The target was a STAS-like domain-containing protein from Bacteroides caecimuris, possibly a single domain of it. Its site was a largely helical surface, and the starting design was a 69-residue minibinder.

Target sequence: MKEIKVDNLVTLHQGVIPNEGKPIYDQIKEALNKKEEVSLDFAGIELMTTAFLNVAIGNLYKDYSSDFIKQYLKLQNVSVENARRIKKVTDTAKLFYKDTALFEKNIKSILDGDIK

Starting design: SEVDYEIVYKAAYEYFGMDEEEEDDGQNIFLEELKDKKGNTYFLVFPRPYGKYYLFLFRDGKLYFIKEL

Predicted starting complex, target first:
Amino acid sequence: MKEIKVDNLVTLHQGVIPNEGKPIYDQIKEALNKKEEVSLDFAGIELMTTAFLNVAIGNLYKDYSSDFIKQYLKLQNVSVENARRIKKVTDTAKLFYKDTALFEKNIKSILDGDIK
Amino acid sequence: SEVDYEIVYKAAYEYFGMDEEEEDDGQNIFLEELKDKKGNTYFLVFPRPYGKYYLFLFRDGKLYFIKEL
């Protein structure tokens, strides 16, 4: 099992800078692609924002089902308050990625018309 | 990506008049970066609870509204 300690990857012991979520996302994605269990450890982190969590965790829902993520990604040392923030983020990400295919035609017409 | 997402999220929350720290758990913003073939950067933005997608151009540290989808 791979273990990721969030406090090793963020500044000021806080999950608040969205771009600091990218290394976390990358390490989780690496484990998921290998079908390896991965633990994300929030010890020492009290403050976190939905923007940071969108980048670190929410973006995983683009490429992986919720069931797959639940099977392989484990969260540790999460307060009740932060568990609610994470759930809000993951629920929103699921909705976002479920529905974007419905609007792909409009997006293609605005951006280039040649998006494949 | 070379985009500073802190700037993008701040601009998005400001555009929709939302506060990330709101205790109403139904409110937050999700967004995804998109590029066109010329290299212009856009964001597809999904503010809950509105339930709609909003397309913005991101240029010079600012969001410029294009269209609601």
């Amino acid at each position: 099992m791979k273990e990721i300690k969030v406090d090793n990857l963020v500044t000021l012991h806080q999950g608040v800078i969205p771009n600091e979520g990218k290394p976390i996302y990358d390490q989780i994605k690496e484990a998921l692609n290998k079908k390896e269990e991965v633990s994300l450890d929030f010890a020492g982190i009290e403050l976190m924002t939905t923007a940071f969590l969108n980048v670190a965790i929410g973006n995983l829902y683009k490429d992986y089902s919720s069931d797959f993520i639940k099977q392989y990604l484990k969260l540790q040392n999460v307060s009740v308050e932060n568990a609610r923030r994470i759930k809000k983020v993951t629920d929103t990400a699921k909705l976002f990625y479920k529905d974007t295919a419905l609007f792909e035609k409009n997006i293609k017409s605005i951006l280039d018309g040649d998006i494949k | 990506s070379e985009v500073d997402y802190e700037i993008v999220y701040k601009a998005a929350y400001e555009y929709f008049g939302m506060d990330e720290e709101e205790e109403d758990d139904g409110q937050n913003i999700f967004l995804e970066e998109l590029k066109d073939k010329k290299g212009n950067t856009y964001f597809l933005v999904f503010p809950r609870p509105y339930g709609k997608y909003y397309l913005f151009l991101f240029r010079d540290g600012k969001l410029y509204f294009i269209k609601e989808l």

On the target, the site ran from Pro18 and Asn19, through Thr49 to Lys62, to the helices between Glu81 and Asp112. The binder met it with a helix, several strands and their loops. All structures and binding outcomes here are predictions, with no affinity measurements behind them. Each round was compared with the template, the best design up to that point. Substituted positions belong to the binder and their contact partners to the target.

Round 1 tested F30I+L31F in the binder's first strand. Phe30 lay against the target's Asn54, Gly58, Asn59, Ala93, Phe96 and Tyr97, while Leu31 had no stable partner. Predicted binding was essentially unchanged, and the starting design remained the template. Ile30 gave up Gly58, Asn59 and Tyr97 but reached Thr92, and Phe31 only grazed the target. A somewhat smaller hydrophobic residue seemed acceptable at 30, although Phe31 may have compensated.

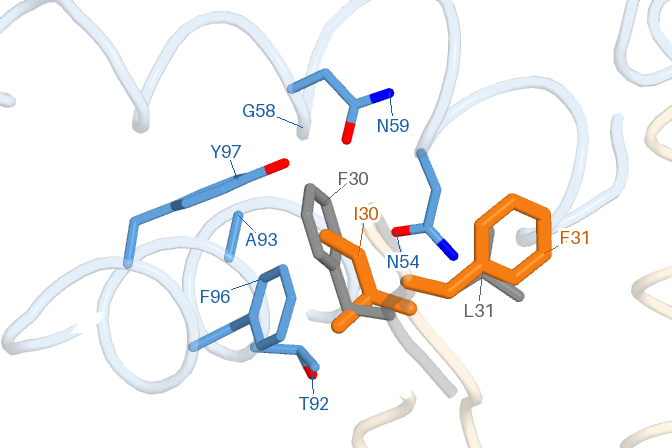
F30I+L31F near target Asn54, Ala93, Phe96 and Tyr97, with old side chains gray, new ones orange and target residues blue. Each close-up shows one of several predicted models, with close polar atoms joined by dashes; the text counts only contacts that most of the models share.

Round 2 combined two loop substitutions, E21D+Y53H. Glu21 brushed Thr49, and Tyr53 touched Phe96 and Phe103 while hydrogen-bonding to the backbone of Leu95 and Phe96. The variant was predicted to bind far more weakly. Asp21 had no lasting contact, and His53 kept only its packing with Phe96. The shorter histidine probably could not span tyrosine's site, though Asp21 may have contributed.

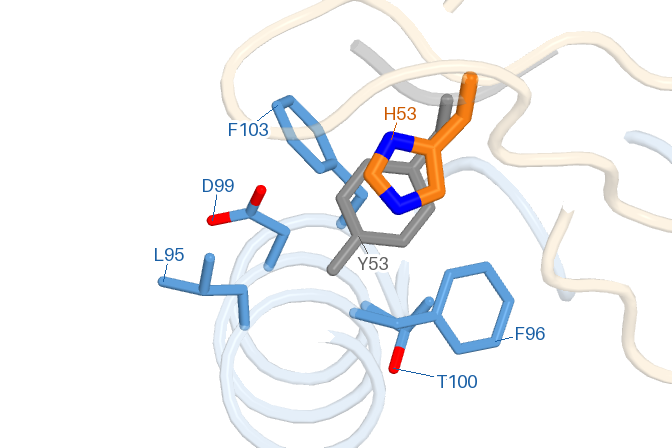
Y53H beside target Leu95, Phe96 and Phe103.

In round 3, N28Y+F30V altered the first strand. Asn28 touched Lys88 and hydrogen-bonded to Thr92, and Phe30 sat between the helices bearing Asn54 and Phe96. This was a much poorer predicted binder. No reliable bound arrangement emerged, so contacts could not explain the result. Valine may have been too small for its site, but the substitutions could not be separated.

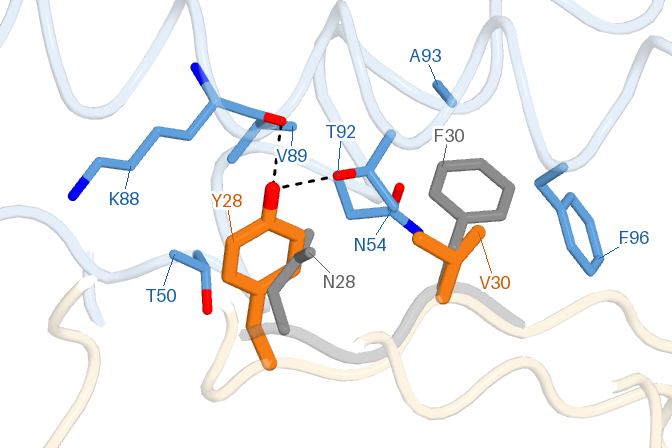
N28Y+F30V with target Asn54, Lys88, Thr92 and Phe96.

Round 4 introduced K35E+R48K. Lys35, in the first strand, had no persistent contact, whereas Arg48, in the second, rested on Thr92 and hydrogen-bonded to it. The pair came out level in the prediction and was not kept. Lys48 preserved the hydrogen bond and Glu35 only skimmed Leu111, suggesting that either basic side chain could serve as the donor at 48.

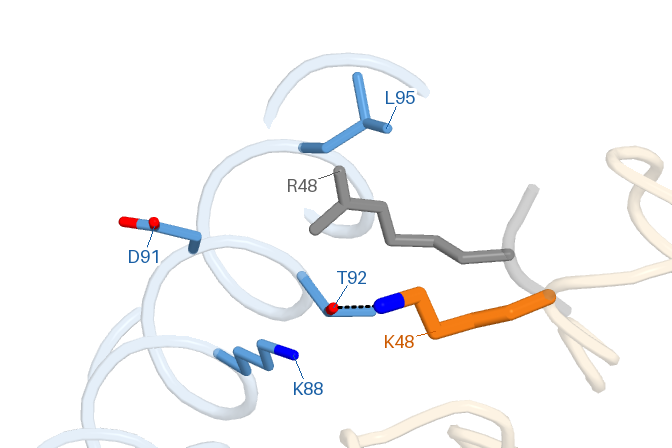
R48K near target Lys88, Thr92 and Leu95.

Round 5 made Y42L+L44Y in the second strand, where Tyr42 contacted Leu111 and Leu44 contacted Phe96 and Ile107. The variant scored below the template. Leu42 touched Ile115 instead of Leu111, while Tyr44 added Phe103 to the existing partners. Losing cover over Leu111, or crowding a nonpolar patch with a bulkier, hydroxyl-bearing ring, could explain the decline.

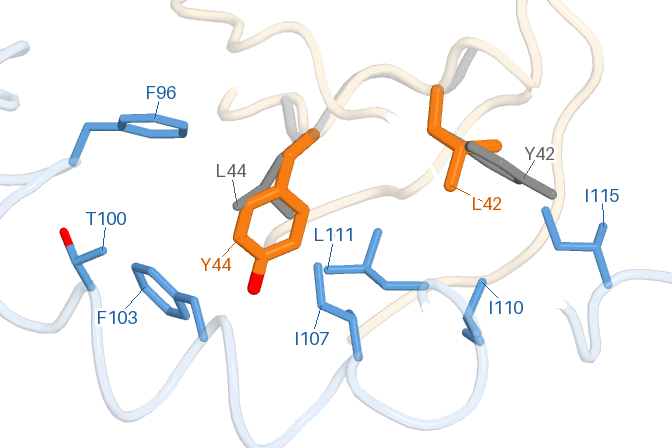
Y42L+L44Y with target Phe96, Phe103, Ile107, Leu111 and Ile115.

Round 6 examined E20M+F30M. Glu20, in a loop, hydrogen-bonded to Thr49, Thr50 and the Ala51 backbone, and Phe30 occupied its site beside Ala93 and Phe96. The prediction hardly moved, and the template stood. Met20 traded the hydrogen bonds for nonpolar contact with Pro18 and Ala51, and Met30 retained Asn54, Ala93, Phe96 and Tyr97. The bonds of Glu20 thus appeared replaceable, and flexible methionine seemed an adequate filler at 30.

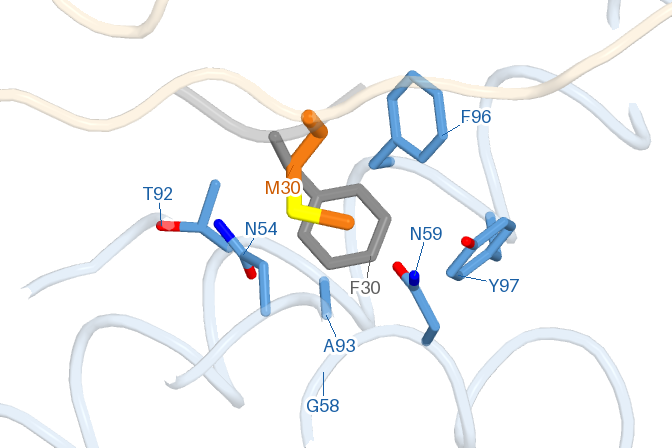
F30M among target Asn54, Ala93, Phe96 and Tyr97.

Round 7 paired F30Y+Y53H, replacing two aromatic residues that both leaned on the target's Phe96. The variant came out far behind in the prediction. Its placement on the target was too uncertain for contacts to be read. Y53H had now appeared in two large declines, but the hydroxyl added at 30 was also suspect.

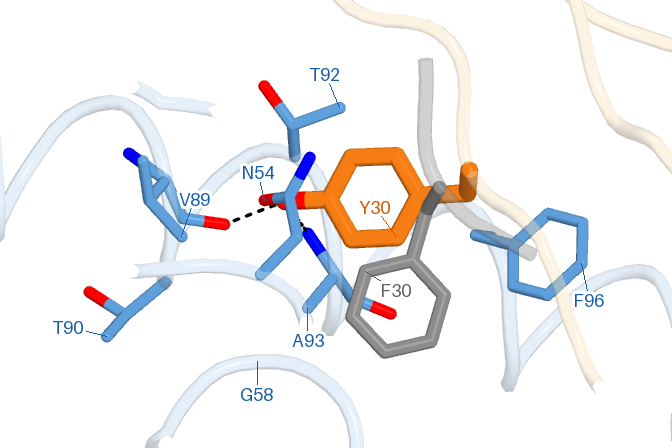
F30Y with target Asn54, Gly58, Ala93 and Phe96.

Round 8 tested V3L+F30Y. The backbone of Val3, near the binder's N-terminus, hydrogen-bonded to Asn19, and Phe30 reached across to Gly58, Asn59 and Tyr97. The variant scored far below the template. Leu3 kept the backbone bond, and Tyr30 formed new hydrogen bonds to Gly58, Asn59 and Tyr97, so the contacts did not explain the loss. With both F30Y variants faring badly, one inference was that this enclosed site accommodated a hydroxyl poorly, even with bonding partners available.

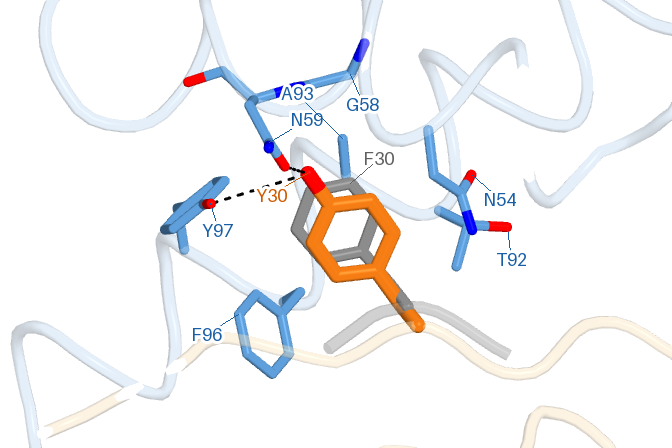
F30Y beside target Gly58, Asn59, Phe96 and Tyr97.

Round 9 brought N28L+F46M. Asn28 touched Lys88 and bonded to Thr92, while Phe46, in the second strand, covered Thr92, Leu95 and Phe96. The result was a poorer predicted binder. Leu28 extended its packing to Thr50 and Val89 but could not keep the hydrogen bond, and Met46 reached only Phe96. Loss of that bond or of the broad aromatic face may have been responsible.

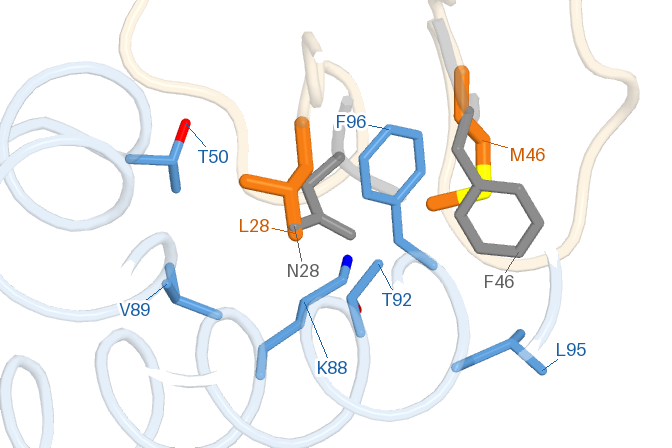
N28L+F46M with target Lys88, Val89, Thr92, Leu95 and Phe96.

In round 10, the substitutions were E6Q+N28Y. Glu6, in the binder's helix, lightly touched Pro18 and Asn19, and Asn28 met Lys88 and Thr92. The variant was predicted to bind much more tightly and became the template. Gln6 settled against Pro18. Tyr28 contacted Thr50, Lys88 and Thr92, keeping a hydrogen bond to Thr92 and adding one to the Lys88 backbone. Tyrosine plausibly combined the packing of leucine with the bonding of asparagine, though Gln6 may have shared the credit. In hindsight, Val30 became the likelier problem in round 3.

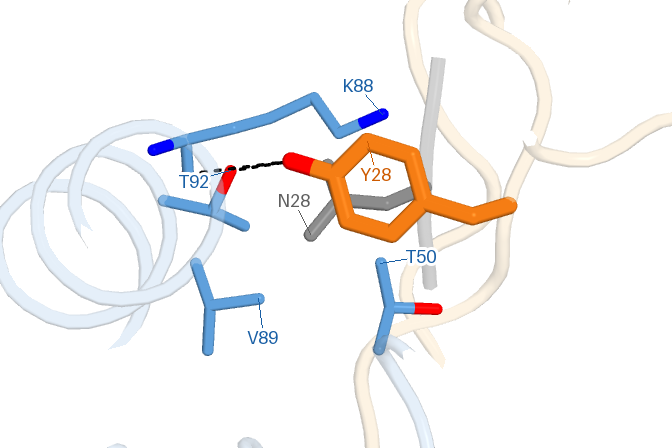
N28Y with target Thr50, Lys88, Val89 and Thr92.

Round 11 applied L44Q+F46R to this template, in which Leu44 touched Phe96 and Thr100 and Phe46 still covered Thr92, Leu95 and Phe96. Far weaker binding was predicted. Gln44 kept the same neighbors, but Arg46 retained only Phe96, and the binder's N-terminal region lost contacts with Pro18 and Asn19. Placing polar and charged groups against a hydrophobic surface probably cost water interactions that the target could not replace.

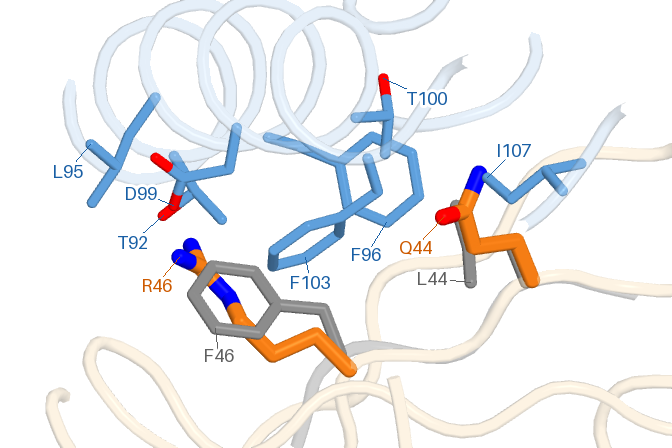
L44Q+F46R near target Thr92, Leu95, Phe96 and Thr100.

Round 12 tried D36Y+K38L. Asp36, late in the first strand, contacted Leu111, and Lys38, in the following loop, had no regular partner. The variant fell far behind in the prediction. No dependable complex was obtained, leaving the cause open. Two larger or less polar residues in place of charged ones might have disturbed the binder's own turn.

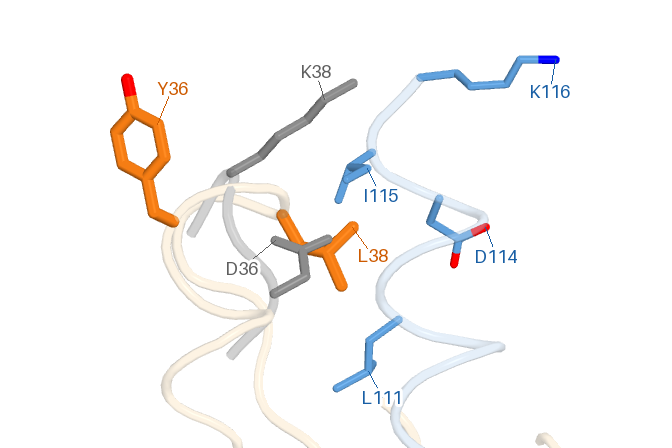
D36Y+K38L, overlaid on the template's pose, near target Leu111, Asp114 and Ile115.

Round 13 made L31V+Y53R. The Leu31 backbone now hydrogen-bonded to Asn54 and Asn59, while Tyr53 touched Phe96, Asp99, Thr100 and Phe103 and bonded to Asp99. The variant was predicted to bind more weakly. Val31 preserved the backbone bonds. Arg53 hydrogen-bonded to Thr100 and the backbone of Phe96 and Asp99 but, like histidine earlier, lost Phe103. Polar bonds apparently did not make up for tyrosine's aromatic packing.

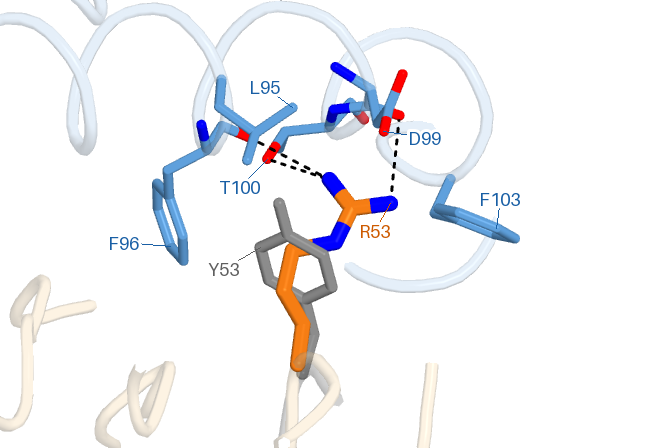
Y53R with target Phe96, Asp99, Thr100 and Phe103.

Round 14 combined Y9W+D36N. Tyr9, in the helix, lay against Pro18, Ala51 and Asn54, hydrogen-bonding to the latter two, and Asp36 touched Leu111. This variant was a better predicted binder and took over as the template. Trp9 gave up the hydrogen bonds but extended its packing to Val55, and Asn36 added a bond to the Leu111 backbone. The binder's Glu23 also gained a salt bridge to the target's Arg85. The larger indole likely covered the nonpolar patch more fully, and an amide can donate a hydrogen bond where a carboxylate cannot, but neither substitution was tested alone.

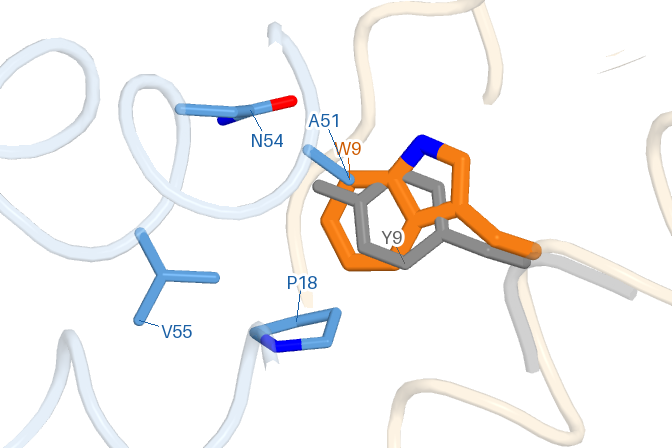
Y9W against target Pro18, Ala51, Asn54 and Val55.

Round 15 introduced E32D+I66V. Glu32, in the first strand, formed a salt bridge with Lys62 and touched Phe96 and Tyr97, while Ile66, in the fourth, glanced off Ile110. The variant scored about even with the template, which was retained. Asp32 kept the salt bridge and hydrogen-bonded to Tyr97, and Val66 remained marginal. Charge seemed to matter more than length at 32.

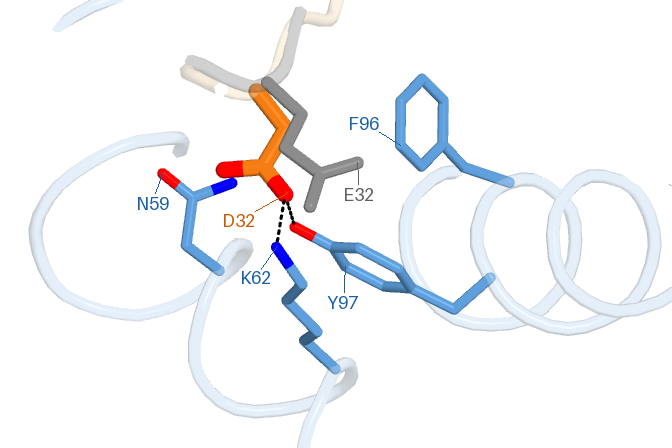
E32D beside target Lys62, Phe96 and Tyr97.

Round 16 tested L31F+E32R. The Leu31 backbone bonded to Asn54, and Glu32 paired with Lys62. In the prediction, the variant came out behind. Arg32 found a salt bridge with Glu104 but put its positive charge close to Lys62. Phe31 moved against Asn54 and Val55, while the binder's Trp9 lost both of those contacts and Pro18. Charge repulsion was one plausible cause. Another was competition between Phe31, tolerated in round 1, and the Trp9 introduced since.

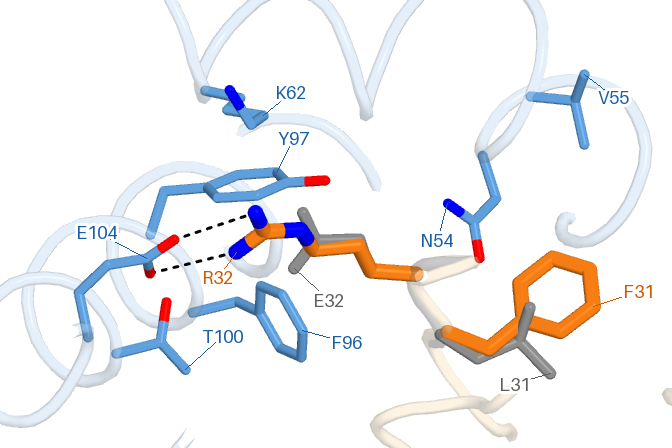
L31F+E32R with target Asn54, Val55, Lys62 and Glu104.

The best design overall came from round 14 and carried E6Q+Y9W+N28Y+D36N. It was predicted to bind much more tightly than the starting design, with a confidently modelled interface.

Final design: SEVDYQIVWKAAYEYFGMDEEEEDDGQYIFLEELKNKKGNTYFLVFPRPYGKYYLFLFRDGKLYFIKEL

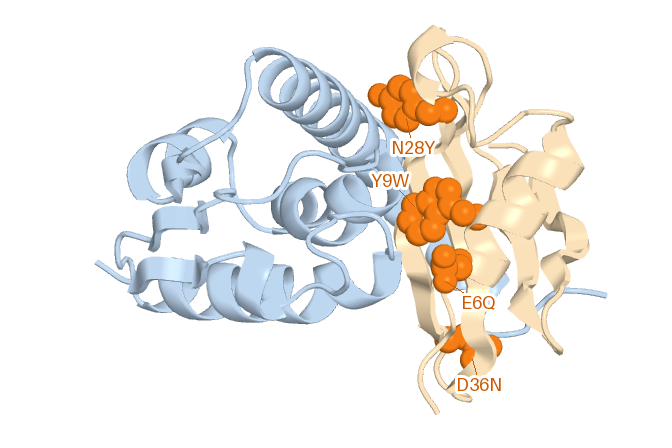
The final complex, with the target pale blue, the binder pale orange and side chains that differ from the start as orange spheres.

Because substitutions came in pairs, the preferences of single positions remained inferences. The predictions favored a hydrophobic center around the target's Phe96, supplied by the binder's Phe30, Leu44, Phe46 and Tyr53. Position 30 accepted isoleucine or methionine, whereas variants with valine or tyrosine fell far behind. Around this center, they favored tyrosine at 28 to pack and hydrogen-bond at Lys88 and Thr92, tryptophan at 9 with glutamine at 6 over the Pro18 patch, and an acidic residue at 32 facing Lys62. At the far end, they favored Tyr42 and a small amide at 36 beside Leu111. They disfavored variants with polar or charged residues at 44 and 46, histidine or arginine at 53, a positive charge at 32, or hydrophobic replacements at 36 and 38. Extra hydrogen bonds alone did not ensure tighter predicted binding, and the designs that advanced broadened their packing while leaving the hydrophobic center intact.